Target, a biopterin-dependent aromatic amino acid hydroxylase family protein from Lewinellaceae: MFLKQEYNRYSPQDHETWSILFRRQRDTVVKSASAAYQDGYNKLAIDPDKIVQVETFNEVLRSYCGWTIRGVSGLVPNKEFFDMLINRQFPVTVFIRKREELDYAKQPDIFHDVIGHVPMLLNEVFVSFIVDFSRISRRYLHHPKAVDYLSRLYWFTLEMGLITEENKIKPYGGAIITSKDEINNIRSDISKKHQFDIWKLINTPIKLMIQTEYFIIQNYNQLFNSLKDLERILQEEFTPSPAV

Starting minibinder, 73 residues: MDIDDLQGMSMQELMALRSIMLEMFANLDPEDSEKLKKELIEKMKELKKNGASDKDINDLLDEMFKKVMEAKK

Predicted starting complex, target first:
Amino acid sequence: MFLKQEYNRYSPQDHETWSILFRRQRDTVVKSASAAYQDGYNKLAIDPDKIVQVETFNEVLRSYCGWTIRGVSGLVPNKEFFDMLINRQFPVTVFIRKREELDYAKQPDIFHDVIGHVPMLLNEVFVSFIVDFSRISRRYLHHPKAVDYLSRLYWFTLEMGLITEENKIKPYGGAIITSKDEINNIRSDISKKHQFDIWKLINTPIKLMIQTEYFIIQNYNQLFNSLKDLERILQEEFTPSPAV
Amino acid sequence: MDIDDLQGMSMQELMALRSIMLEMFANLDPEDSEKLKKELIEKMKELKKNGASDKDINDLLDEMFKKVMEAKK
């Protein structure tokens, strides 16, 4: 599950792949993102020419927000995923996509995990949501239906979340920020943009294609404040497991 | 059978499945896409039923991605 980054094993082509991805997203997507994302992105000053080095990057990241990134070998089970988030460790893959897969990534790579998610870790309100959401979630993982609710909240916030800023809709979700097609989709009339509502959200199925529905918050406190309702819903329907 | 019916999937499993599904629909005609979608769903359900390891799931995702790229040409 945990995987140490062997940084010296990245080829020059691996670093070039990172640079192409970084500059394409910076030039077309990042400026459209939420203010919280842009603030973190600018503060972290991630190198556009070299794949992030986990050990040295963690010195910077820890100093800003007390988080670290930690290499994982691919798919992390929910228990370990939430345990990591509770401990302010964000799981990242340590592989970059192959150059021939530049336009056709088969699964999230280090570019997606870092560029998509890590800048938001510098926002304290958003972090409070992540940590408390993870504590709640950790107690319900034995219930497949509860996991569906939790996956939908994760999906429509951390991956696909939208926020209103100055009457404009801006992404804070990592999957949108790292995808030109998702950025274009949030502006189309085809997709439905709902005001954030925890009850509607947990009952909205995840689409494994281009999104047809999104949820818009007015501020990040709205996410944090929704967790009391989430916990109430879960407690009414499921028996929690003992706390960690 | 709809991929949205896969209950109990981890957060990262859903992300990986979505990446493959988007590539299928963006790059293949509907007939090939539907055929590969059915294969993916059936194999994933069998793996989850049998308590597959993270490696087994990753190997399936790699297999399906290669098939999508081959079907594209």

The target site has an aromatic centre (Phe81, Phe82, Tyr154, Trp155), hydrophobic loop patches around Leu75 and Leu208, and charged side chains including Lys106, Asp148 and Glu182. The binder meets it with its N-terminal loop and helices 1 and 3. All structures and binding outcomes here are computed predictions, not experimental measurements. Mutated residues always belong to the binder, and their contact partners to the target.

## Round 1

Mutations p.Asp4Glu, p.Gly8Lys, p.Leu17Phe and p.Glu23Asp alter the loop and helix 1. Asp4 has no stable partner, the Gly8 backbone hydrogen-bonds to Asp148, Leu17 touches Leu208, and Glu23 touches Tyr104.

The predicted binding outlook is strongly negative. No reliable complex emerges, so the cause is unclear.

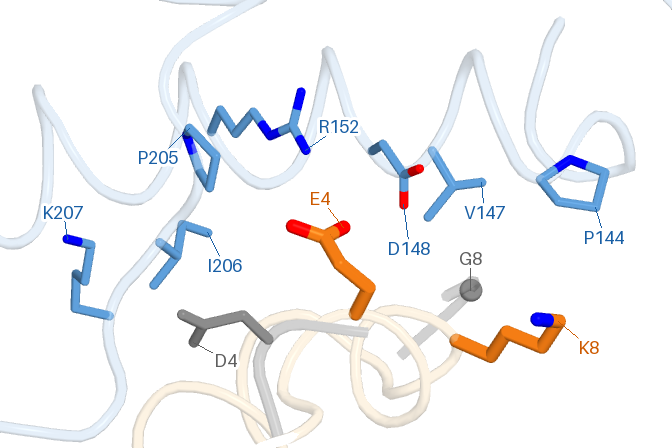
Mutations p.Asp4Glu and p.Gly8Lys near target Asp148 and Arg152, with old side chains gray, new ones orange and target residues blue. In every panel, a dashed line is a polar contact in that particular model; the discussion ignores those that don't recur across predictions.

## Round 2

Mutation p.Gln7Asn shortens a loop residue touching Asp148, and p.Met69Ile replaces a helix 3 contact with Tyr104.

Predicted binding places the pair below the starting design. The binder's placement becomes uncertain, leaving no contacts to explain why.

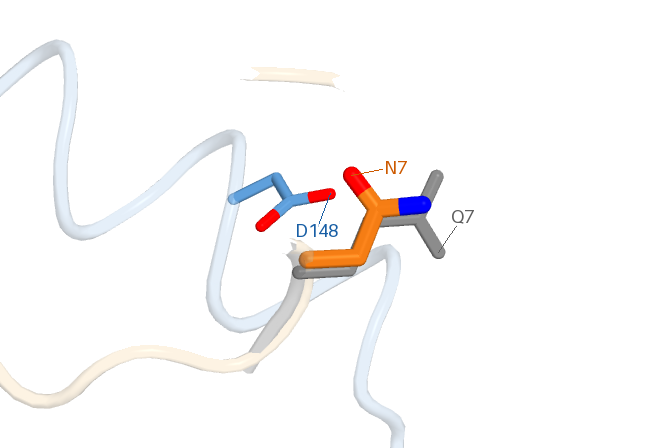
Mutation p.Gln7Asn beside target Asp148.

## Round 3

This round combines p.Met9Phe, p.Arg18Pro, p.Asp54Arg and p.Phe65Leu. Met9 and Asp54 only graze the target. Arg18 lies against Trp155 and Leu208 and forms a salt bridge with Glu182, while Phe65 meets Glu101, Tyr104 and Lys106.

The prediction reads as a large loss in affinity. No dependable pose remains; proline may both distort helix 1 and remove an anchor.

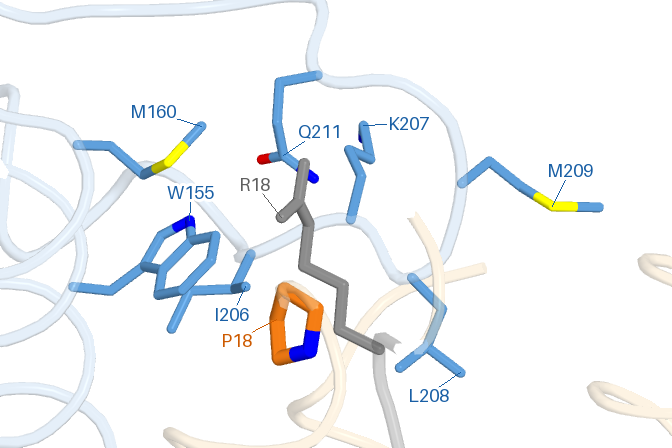
Mutation p.Arg18Pro near target Trp155 and Leu208.

## Round 4

Mutation p.Asp5Glu changes a loop residue without stable contacts. Alongside it, p.Met11Pro replaces an early helix 1 residue that sits among Phe81, Phe82 and Tyr154 and bonds through its backbone to Asn78.

The predicted affinity far exceeds that of the starting design, and both mutations are kept. Glu5 stays unengaged, while Pro11 rests on Phe81, Ser151 and Tyr154. Binder Ser10, Gln12 and Leu14 gain contacts with Asn78, Phe81 and Trp155, respectively. Proline may stiffen the start of the helix and seat its neighbours, though its effect is not isolated.

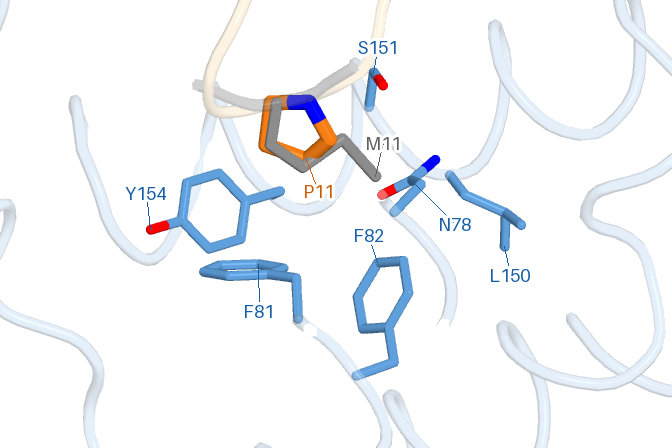
Mutation p.Met11Pro among target Phe81, Phe82 and Tyr154.

## Round 5

The mutations are p.Ile20Asp, p.Leu22Gly, p.Phe25Val and p.Asp62Trp. In helix 1, Ile20 grazes Lys106, Leu22 touches Tyr104 and Met209, and Phe25 touches Met209. In helix 3, Asp62 pairs with Lys106.

This variant is expected to lose much affinity and has no reliable pose. Reduced hydrophobic cover and a missing salt bridge are plausible causes.

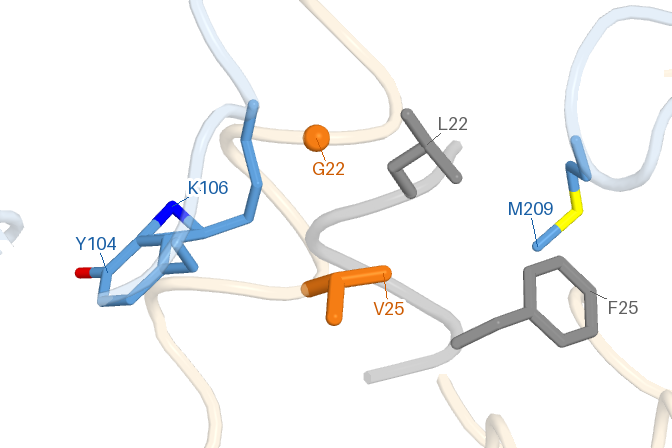
Mutations p.Leu22Gly and p.Phe25Val near target Tyr104 and Met209.

## Round 6

Helix 1 receives p.Gln12Phe, p.Ser19Ala, p.Glu23Asp and p.Phe25Ile. Gln12 hydrogen-bonds to the Val76 backbone, Ser19 touches Lys106 and Gln107, Glu23 touches Tyr104, and Phe25 touches Met209.

The modelled outlook is strongly negative. Phe12 reaches Leu75 and Pro91 but loses the hydrogen bond, Ala19 keeps only Gln107, Asp23 keeps Tyr104, and Ile25 leaves Met209. The added packing apparently cannot repay these losses.

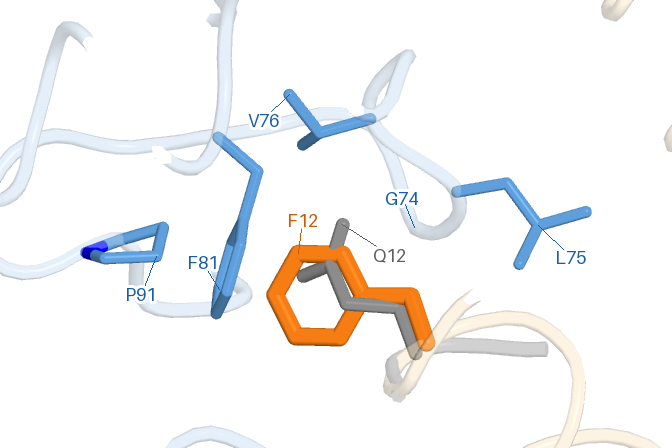
Mutation p.Gln12Phe near target Leu75, Val76 and Phe81.

## Round 7

Mutations p.Ile3Phe and p.Asp54Arg replace a loop contact with Leu208 and a helix 3 contact with Pro77.

Prediction puts the pair far below the best design so far. Phe3 engages Asp148 and Ile206, but Arg54 only skims the Pro77 loop, and binder Pro11 loses Phe81. The bulkier residues may unseat the central contacts.

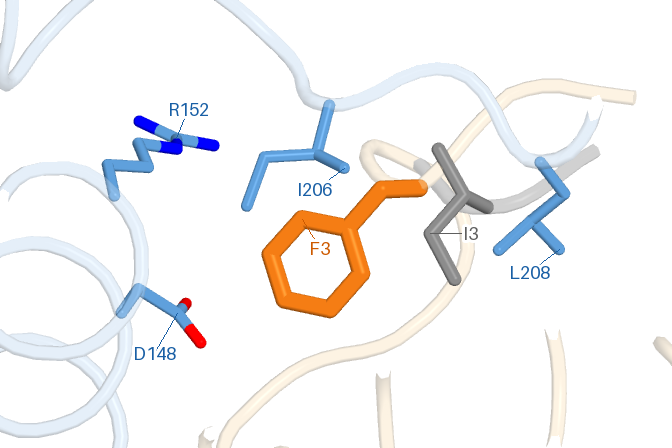
Mutation p.Ile3Phe near target Asp148, Ile206 and Leu208.

## Round 8

Mutation p.Leu14Ile alters a helix 1 residue lying on Trp155 and Leu208, and p.Asp54Thr alters the contact with Pro77.

The computed result points to a gain in affinity, and both mutations carry forward. Ile14 touches Trp155 and Ile206, Thr54 adds Leu75, and binder Asp2 and Asp4 form salt bridges with Lys207 and Arg152. Small, uncharged threonine plausibly suits the hydrophobic Leu75 loop, although either mutation could be responsible.

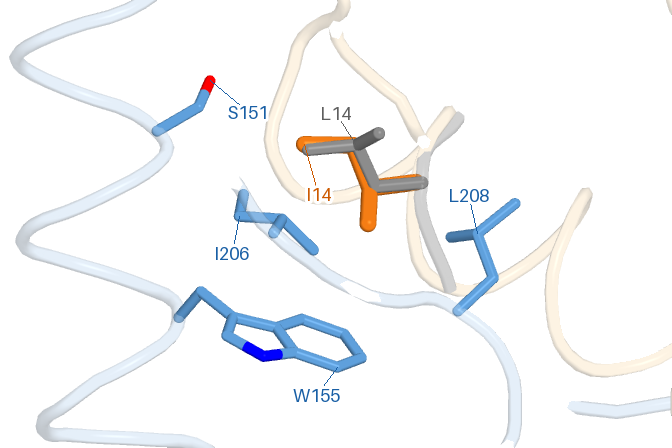
Mutation p.Leu14Ile near target Trp155, Ile206 and Leu208.

## Round 9

This round makes p.Asp4Gly, p.Ile14Tyr, p.Met15Gln and p.Phe65Leu. Asp4 pairs with Arg152, Ile14 and Met15 both touch Trp155, and Phe65 meets Glu101 and Lys106.

The expected affinity trails that of the best design so far. Gly4 disengages and Leu65 keeps only Lys106. Tyr14 and Gln15 both leave Trp155, which may cost more than a new Gln15 hydrogen bond to His112 returns.

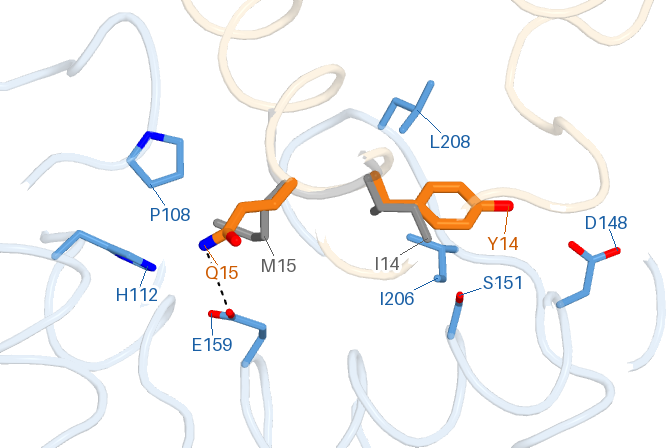
Mutations p.Met15Gln and p.Ile14Tyr near target His112, Ser151 and Ile206.

## Round 10

The mutations are p.Arg18Tyr, p.Ile20Phe, p.Met24Ser and p.Met69Gln. Arg18 engages Trp155, Glu182 and Leu208, Ile20 and Met24 lack stable partners, and Met69 grazes Glu101.

The variant is predicted to gain affinity and becomes the best design so far. Tyr18 lies against Trp155 and Met160 and hydrogen-bonds to Glu182, while Phe20 covers Lys106. Ser24 bonds to the Ala105 backbone, and Gln69 to Glu101. Tyrosine seems suited to this partly polar pocket, but the credit cannot be divided.

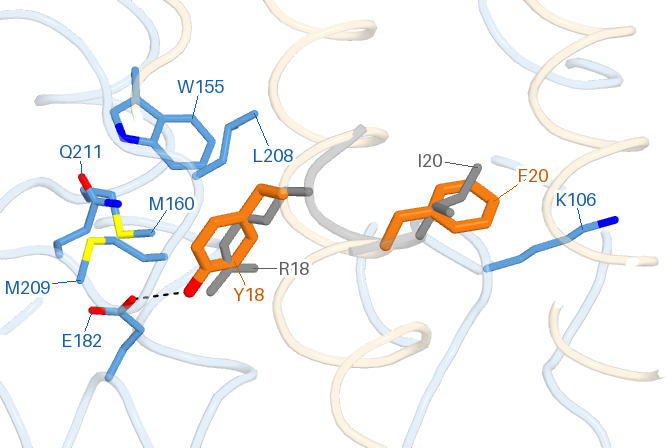
Mutations p.Arg18Tyr and p.Ile20Phe with target Lys106, Trp155, Met160 and Glu182.

## Round 11

Helix 3 receives p.Thr54Ile and p.Asn58Asp. Thr54 touches Leu75, Val76 and Pro77, and Asn58 hydrogen-bonds to the Leu75 backbone.

The predicted outlook is negative. Ile54 keeps the same partners, but Asp58 loses the bond. A likely reason is that aspartate lacks the amide donor and puts a charge beside a hydrophobic patch.

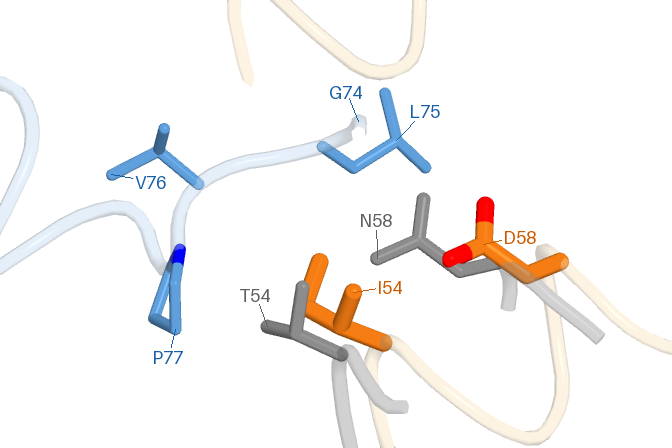
Mutations p.Thr54Ile and p.Asn58Asp along target Leu75, Val76 and Pro77.

## Round 12

Mutation p.Asn27Ile changes a loop residue brushing Asp103 and Tyr104, and p.Gln69Leu changes the residue bonded to Glu101.

Predicted binding is about level with the best design so far, which is retained. Ile27 settles against Tyr104, while Leu69 loses the hydrogen bond. The effects may cancel, or both may be small.

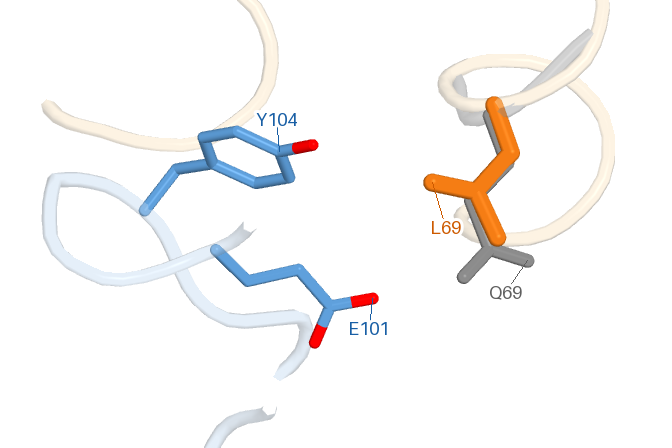
Mutation p.Gln69Leu near target Glu101 and Tyr104.

## Round 13

This round combines p.Leu6Glu, p.Tyr18Ala, p.Ser24Gly and p.Asn58Asp. Leu6 grazes Asp148, Tyr18 contacts Trp155, Met160 and Glu182, and Ser24 and Asn58 bond to the target backbone.

The prediction indicates a large loss in affinity. The Glu6 backbone bonds to Asp148, but Ala18 keeps only Trp155, and the bonds from positions 24 and 58 disappear. The emptied pocket probably contributes.

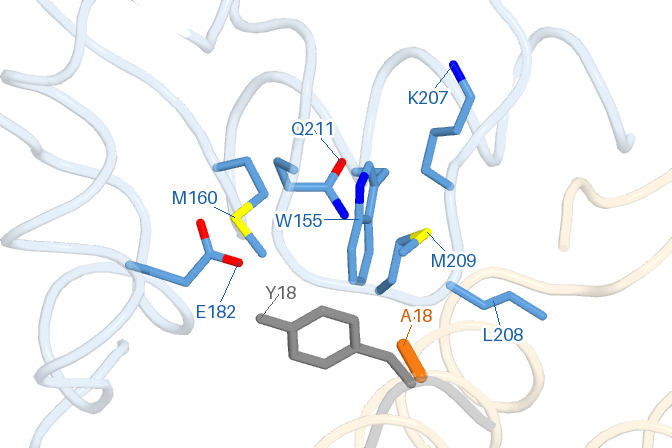
Mutation p.Tyr18Ala near target Trp155, Met160 and Glu182.

## Round 14

The mutations are p.Ile3Asp, p.Gln7Glu, p.Met21Asn and p.Asn58Leu. Ile3 pairs backbones with Ile206 and, like Met21, touches Leu208. Gln7 brushes Asp148, and Asn58 bonds to Leu75.

The modelled affinity falls far short of the best design so far. Asn21 gains a bond to the Leu208 backbone, but Asp3 detaches, Glu7 sits near Asp148, and Leu58 loses its hydrogen bond. Lost anchoring and charge repulsion plausibly combine.

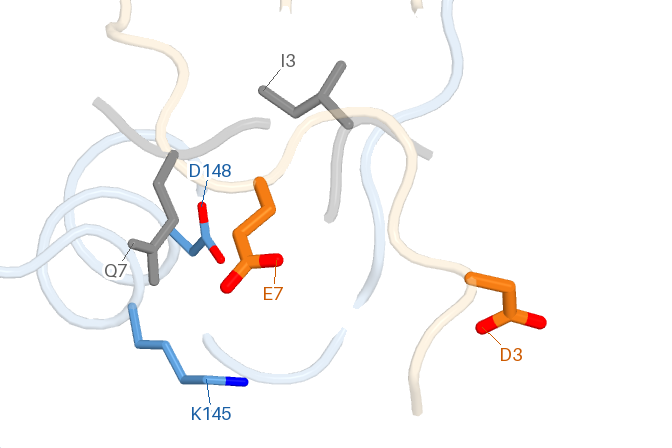
Mutations p.Ile3Asp and p.Gln7Glu near target Lys145 and Asp148, with the old binder laid onto the new pose.

## Round 15

Mutations p.Phe20Leu and p.Phe65Met replace two rings lying against Lys106. Phe65 also touches Glu101, Tyr104 and Ala105.

The variant is expected to keep about the same affinity and is not adopted. Both new residues touch only Lys106, suggesting that nonaromatic hydrophobic cover suffices here.

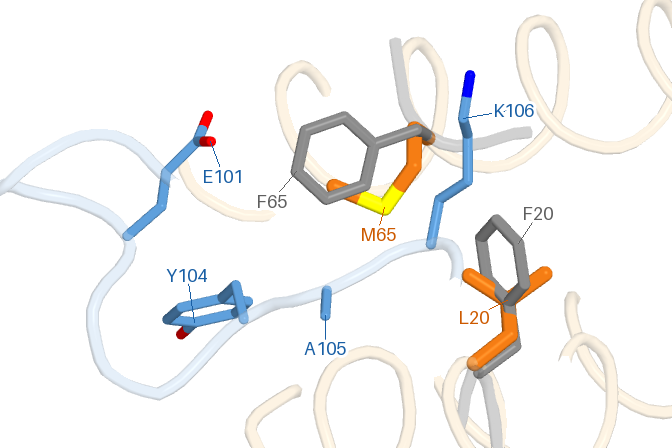
Mutations p.Phe65Met and p.Phe20Leu around target Tyr104 and Lys106.

## Round 16

This round makes p.Ala16Ser, p.Glu23Phe, p.Asn58Asp and p.Asp62Tyr. Ala16 skims Leu75 and Lys106, Glu23 and Asn58 bond to the Ala105 and Leu75 backbones, and Asp62 pairs with Lys106.

The computed outlook is negative. Ser16 remains marginal, Phe23 and Asp58 make contact without hydrogen bonds, and Tyr62 disengages. The lost polar interactions probably explain the decline.

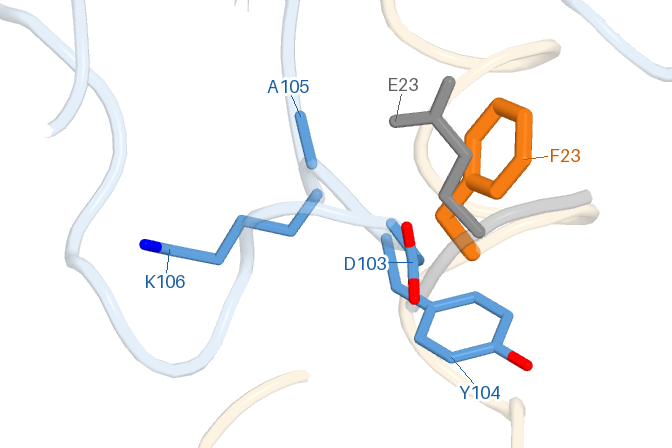
Mutation p.Glu23Phe near target Tyr104 and Ala105.

## What the predictions favor

The overall best is the round 10 design, which also carries the mutations of rounds 4 and 8 and is predicted to bind far better than the start.

Its sequence: MDIDELQGMSPQEIMALYSFMLESFANLDPEDSEKLKKELIEKMKELKKNGASTKDINDLLDEMFKKVQEAKK

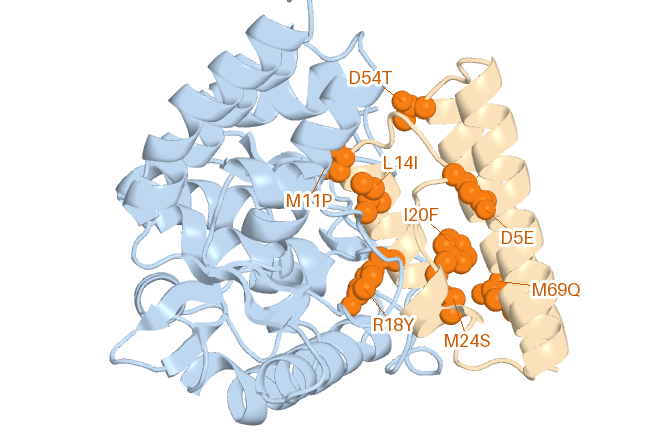
The final complex, with the target pale blue, the binder pale orange and side chains that differ from the start as orange spheres.

Because mutations always come in groups, preferences at single positions are inferences. In binder helix 1, the predictions favor proline at 11 against Phe81 and Tyr154, aliphatic side chains at 14 and 15 on Trp155, and tyrosine at 18 reaching Met160 and Glu182. Around these, they favor isoleucine at 3 on Ile206 and Leu208, threonine at 54 on the Leu75 loop, and hydrophobic residues at 20 and 65 with aspartate at 62 around Lys106. Amides at 12 and 58 and serine at 24 supply hydrogen bonds to the target backbone.

The predictions disfavor losing those bonds, placing proline or glycine in the body of helix 1, shrinking binder residue 18, putting arginine at 54, and adding acidic side chains beside target Asp148 or the hydrophobic patches.